Designing a minibinder against human Mucin-6

A leucine on a strand of human Mucin-6 (MUC6) marks this binding site, forming a hydrophobic patch with an isoleucine and a methionine, bordered by charged residues.

Target sequence: GHCSLEGGSFVTTFDARPYRFHGTCTYILLQSPQLPEDGALMAVYDKSGVSHSETSLVAVVYLSRQDKIVISQDEVVTNNGEAKWLPYKTRNITVFRQTSTHLQMATSFGLELVVQLRPIFQAYVTVGPQFRGQTRGLCGNFNGDTTDDFTTSMGIAEGTASLFVDSWRAGNCPAALERETDPCS

Starting minibinder, 85 residues: SMKRIRVYIEVEGDPEKIEEAALKIEEIAKELGVEVFVFVREEDGKTVVVIFVEGDEEKVKEFVERVREILKELGAKVEVEEEEL

Predicted starting complex, target first:
Amino acid sequence: GHCSLEGGSFVTTFDARPYRFHGTCTYILLQSPQLPEDGALMAVYDKSGVSHSETSLVAVVYLSRQDKIVISQDEVVTNNGEAKWLPYKTRNITVFRQTSTHLQMATSFGLELVVQLRPIFQAYVTVGPQFRGQTRGLCGNFNGDTTDDFTTSMGIAEGTASLFVDSWRAGNCPAALERETDPCS
Amino acid sequence: SMKRIRVYIEVEGDPEKIEEAALKIEEIAKELGVEVFVFVREEDGKTVVVIFVEGDEEKVKEFVERVREILKELGAKVEVEEEEL
Repeated sequence: GHCSLEGGSFVTTFDARPYRFHGTCTYILLQSPQLPEDGALMAVYDKSGVSHSETSLVAVVYLSRQDKIVISQDEVVTNNGEAKWLPYKTRNITVFRQTSTHLQMATSFGLELVVQLRPIFQAYVTVGPQFRGQTRGLCGNFNGDTTDDFTTSMGIAEGTASLFVDSWRAGNCPAALERETDPCS
Repeated sequence: SMKRIRVYIEVEGDPEKIEEAALKIEEIAKELGVEVFVFVREEDGKTVVVIFVEGDEEKVKEFVERVREILKELGAKVEVEEEEL
């Protein structure tokens, strides 16, 4: 299964459903019982310098009980807040420079992440067949059916990307308040 | 040297009541300067809320104490596990 995060907040799910959203938060990209130690892959979005309304990917985060690996657009890789030299290895995860413009996180549990650093910060998520039907988040549910890929964190299938994406916020996120800054009142 | 910890909090209870408490939990995290991530997963047909919080040891422990009190008042079952970073 392949999920991509490209350009100005464009996402293509594991079931090949494309969508775009505008948000400035950390979002759950992928959760699954196949990820050990309550692992989750998350994506961080912030305002783009190109347009006031546009947002772009600024970091990808893998969080579990033991690790918080952050790959950010400044090309720094950290684990639990400490900068790491590449290649960087834990028991189950290796992060290394794939090319001059791409980093790769390979894992023993069927998750692979490739991050394009330049010219635009983009990410490509690959999961093995054991994940089929067992994923949740912005990358969809990987069940072969695009009609329910916009399923919220509460299990509701939505017709719009914005409601779906907002349900997958992973933390304290000021994005809704910033977007509701209103000249009217 | 300064000690940073991560705490994993697993919450089982009424998801609507836990969601209602979420704004208060987020405000506590901002007040204490700790980083929080909230995940929802299903386990055997039950909804489980998982909270990861990390930061300075003293601030994280205060966060956990205050959040545990909130969740207790809602009748939630709470499990806590600490990891030194």

Every structure and effect on binding here is a computed estimate, with nothing measured.

Initially, the binder lays F37 and F39 of its second strand and F52 of its third against that leucine, target L63. Binder V38 makes a backbone hydrogen bond with target A170. Each mutant carries swaps in the binder and is compared with the parent sequence, the best design so far.

What happens with L to A at position 23, V to T at position 36 and F to L at position 52?

Result: This mutant is a poorer predicted binder and is dropped. L52 keeps target L63 but no longer reaches S64 and R65. Binder T36, on the second strand, gains a hydrogen bond to target N172, while position 23, in the first helix, makes no lasting contact either way.

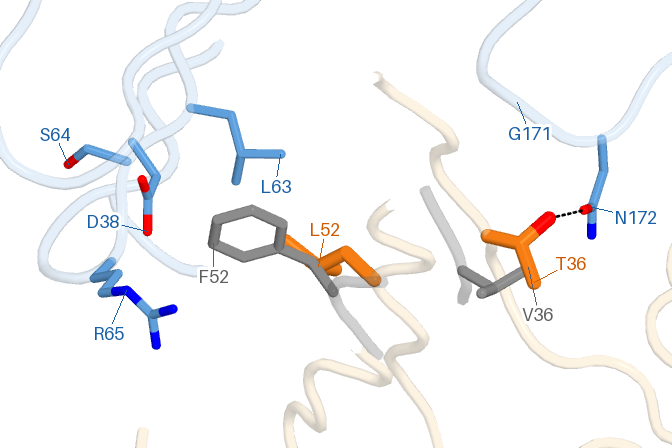
Swaps F52L and V36T, with old side chains gray, new ones orange and target residues, including L63, R65 and N172, blue. Only one of the repeated predictions is pictured each time, with dashes for its possible hydrogen bonds; the text counts only contacts that most of the models share.

How does F to W at position 39 fare alongside F to V at position 52?

Result: The pair gives a better predicted binder, which becomes the parent sequence. W39 keeps target I28 and L63 and trades A40, M42 and A170 for Q31, while V52 touches only target L63. The smaller valine may make room for the larger ring.

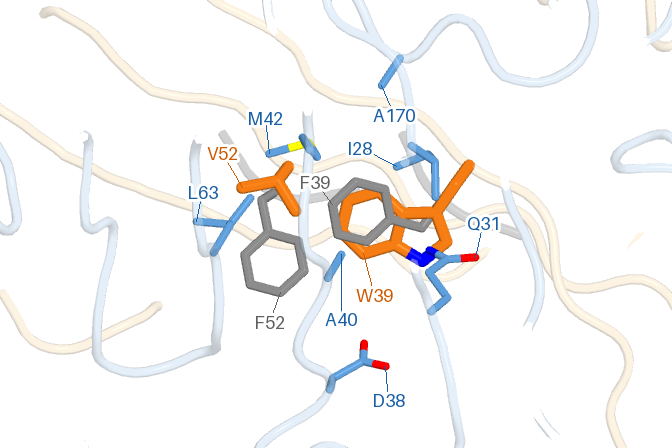
Swaps F39W and F52V with target I28, Q31 and L63.

What follows from F to I at position 37, W to F at position 39 and V to F at position 52?

Result: A far poorer predicted binder emerges, so the parent sequence stays. The binder shifts, and position 37 loses target T26 and K68 while gaining A170. Since the other swaps restore starting residues, losing the ring at 37 plausibly adds to the cost.

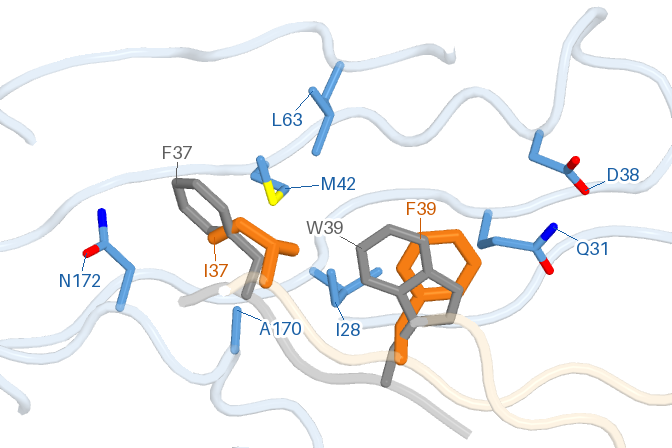
Swaps F37I and W39F with target I28, M42 and L63.

What about W to F at position 39 with V to Y at position 52?

Result: This is a poorer predicted binder and is set aside. Y52 hydrogen bonds to the target backbone at E37, D38 and R65, and binder F39 spreads across the hydrophobic patch. These added contacts do not explain the decline.

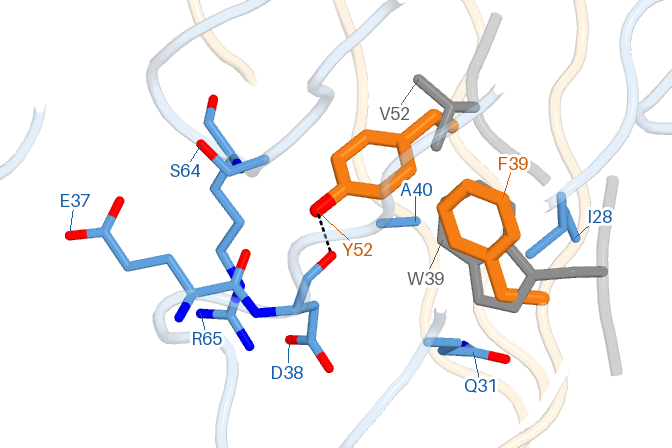
Swaps W39F and V52Y with target I28, E37, D38 and R65.

How do W to F at position 39, V to T at position 50 and V to L at position 52 combine?

Result: The mutant is a comparable predicted binder, and the parent sequence stands. As the binder shifts, F39 exchanges target Q31 for M42, and L52 stays on target L63. Position 50, on the third strand, loses its faint contact with target D38.

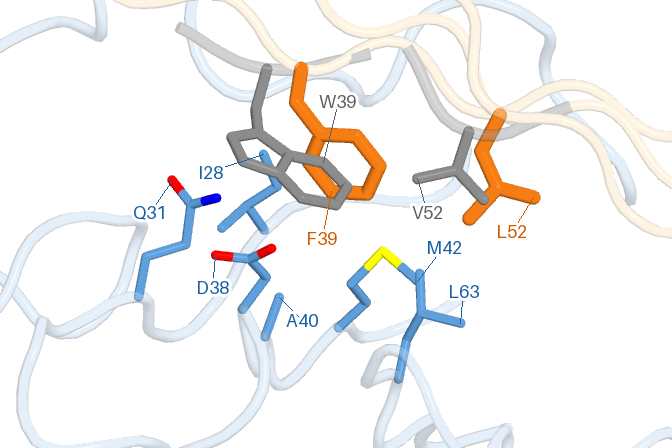
Swaps W39F and V52L with target I28, M42 and L63.

What if V to I at position 36 accompanies W to F at position 39 and V to L at position 52?

Result: The combination is a poorer predicted binder and is not kept. Like valine, I36 only grazes target A170 through N172. Binder F39 gives up target Q31, and binder R6 loses its salt bridge to target D38, either of which may contribute.

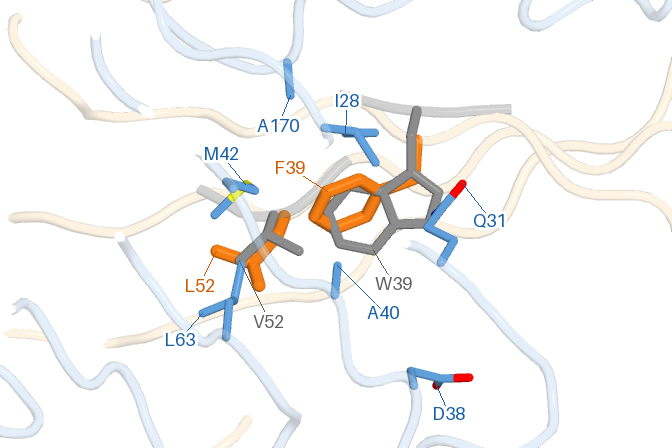
Swaps W39F and V52L with target I28, Q31 and L63.

What comes of F to Y at position 37, W to F at position 39 and V to L at position 52?

Result: It is a better predicted binder, and all three swaps carry forward. The binder repositions, with Y37 against target T26, M42 and A170, having left L63 and K68. Binder F39 meets target I28 and A170. Earlier mutants sharing F39 and L52 did not improve, which points toward the tyrosine without isolating it.

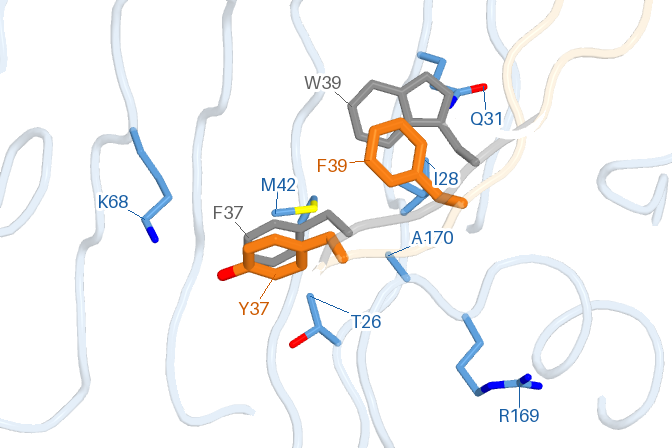
Swaps F37Y and W39F with target T26, I28, M42 and A170.

What is the effect of Y to F at position 37 plus V to I at position 40?

Result: The mutant is a poorer predicted binder, leaving the parent sequence in place. Without its hydroxyl, the ring at 37 loses target A170. Position 40, further along the strand, keeps the same contacts, so the hydroxyl seems the likelier cause.

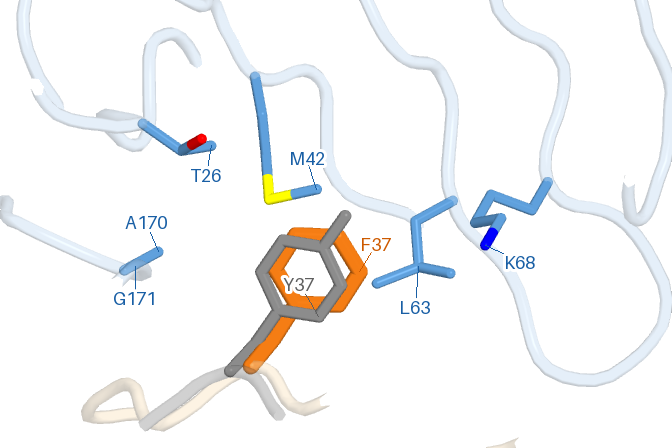
Swap Y37F with target T26, M42 and A170.

What does F to Y at position 39 do alone?

Result: It yields about as good a predicted binder and is not adopted. Either ring rests on target I28 and A170, and the hydroxyl makes no evident hydrogen bond to the target.

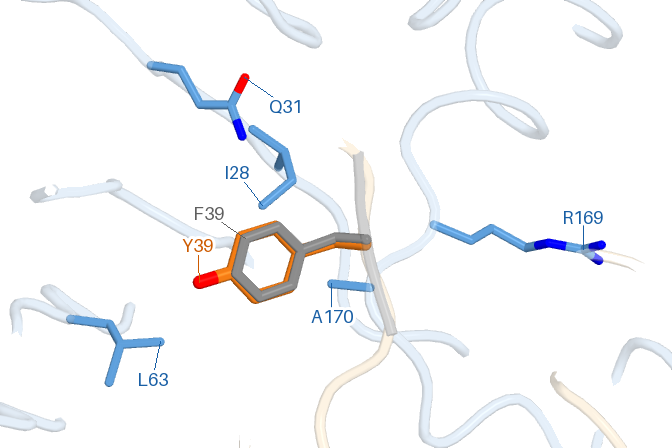
Swap F39Y with target I28 and A170.

How does the design respond to V to I at position 40, E to R at position 43 and T to L at position 47?

Result: A better predicted binder takes over as the parent sequence. I40 now reaches target M154 as well as S153, and binder L47, on the third strand, offers that methionine a greasier partner than threonine. On the second strand, R43 forms a salt bridge with target D38 where glutamate had no stable contact, though it approaches the like charge of target R65. Both packing and charge may help.

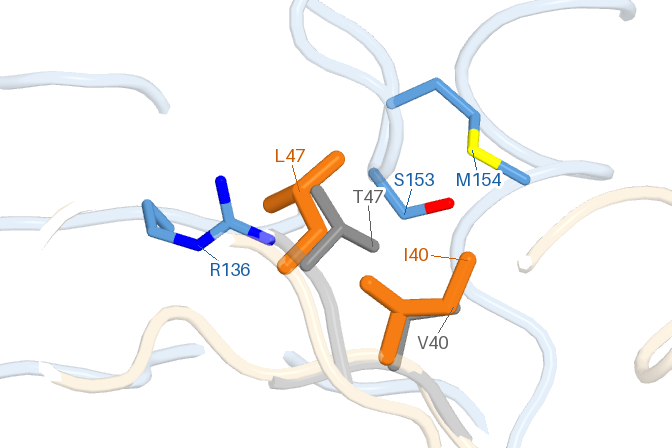
Swaps V40I and T47L with target R136, S153 and M154.

What does W bring in a lone swap of Y to W at position 37?

Result: Tryptophan makes a poorer predicted binder, so tyrosine stays. The ring keeps target A170 but leaves T26 and M42 for L63 and K68, suggesting that it is too bulky for tyrosine's niche.

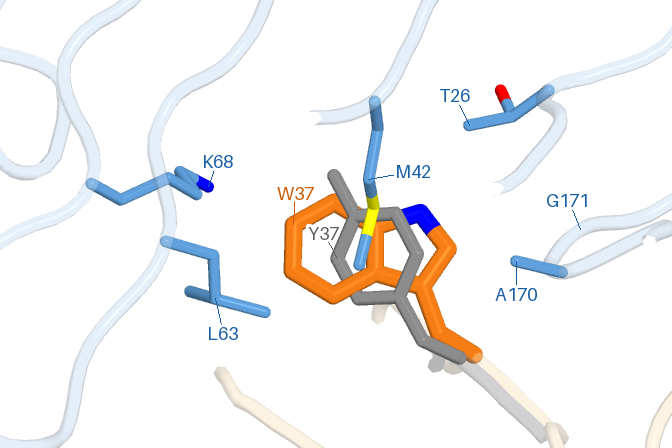
Swap Y37W with target T26, M42, L63 and K68.

What about A to S at position 22 with Y to F at position 37?

Result: This is a similar predicted binder, and neither swap is retained. Position 22, in the first helix, stays off the interface. Binder F37 again loses target A170, but binder E26 gains a salt bridge to target R169, which may compensate.

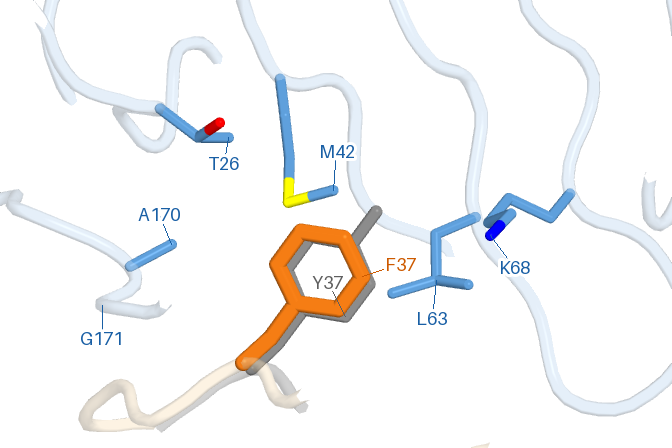
Swap Y37F with target T26, M42, A170 and G171.

How does A to S at position 22 fare with L to W at position 52?

Result: Together they make a better predicted binder, the new parent sequence. W52 extends beyond target L63 to K68, and binder Y37 now hydrogen bonds to that lysine, although binder E54 loses its salt bridge there. With S22 lacking any steady contact, the broad ring lying along the lysine is the likelier contributor.

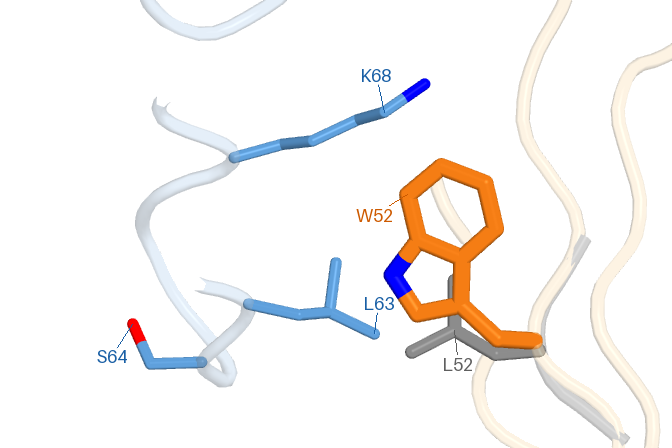
Swap L52W with target L63, S64 and K68.

What happens with V to F at position 36, Y to T at position 37 and F to T at position 39?

Result: The mutant is a far poorer predicted binder and is discarded. Position 37 loses target T26 and K68, and position 39 keeps only target I28. Small, polar threonines probably cover the patch too thinly, despite a new backbone hydrogen bond from binder F36 to target N172.

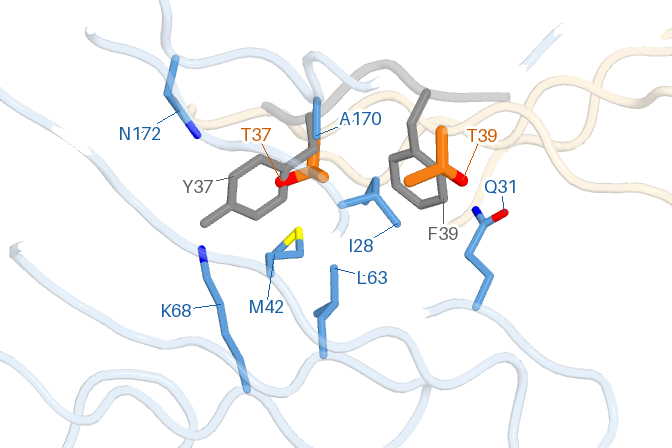
Swaps Y37T and F39T with target I28, M42, L63 and K68.

What is the effect of R to Y at position 43?

Result: The mutant is a roughly equal predicted binder, and arginine stays. Tyrosine replaces the salt bridge to target D38 with a hydrogen bond and packing, and removes the like charge near target R65, apparently an even trade.

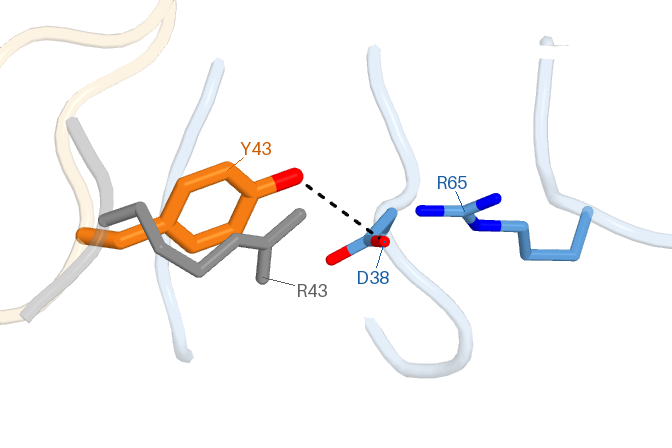
Swap R43Y with target D38 and R65.

The best design overall is a far better predicted binder than the start, with a confidently modelled interface. It differs by S22, Y37, I40, R43, L47 and W52.

Final sequence: SMKRIRVYIEVEGDPEKIEEASLKIEEIAKELGVEVYVFIRERDGKLVVVIWVEGDEEKVKEFVERVREILKELGAKVEVEEEEL

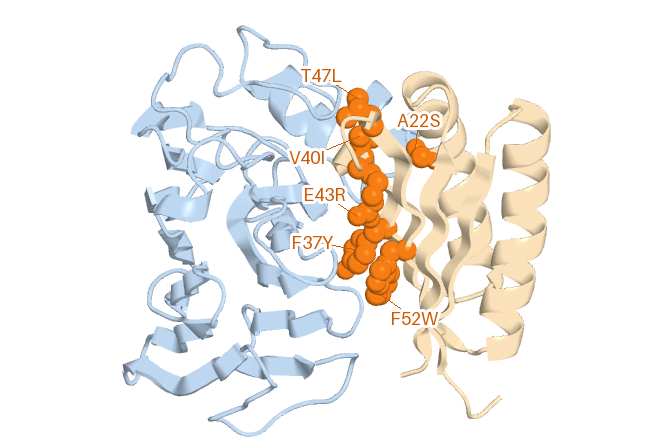
The final complex, with the target pale blue, the binder pale orange and side chains that differ from the start as orange spheres.

The predictions favor a binder strand that hydrogen bonds through its backbone to target A170 and Q31, with aromatic rings gathered around target L63. Binder position 37 suits tyrosine, which spans target T26, M42, K68 and A170, though phenylalanine keeps pace in one mutant. Position 39 accepts phenylalanine or tyrosine over target I28, or tryptophan when paired with valine at 52. Position 52 depends on its neighbors, with tryptophan favored beside binder Y37 and F39.

At the edges, the predictions favor hydrophobic side chains at binder positions 40 and 47 against target M154, together with arginine or tyrosine at 43 facing target D38. They argue against tryptophan at 37 and against combinations that remove the ring at 37, whether or not 39 keeps its own.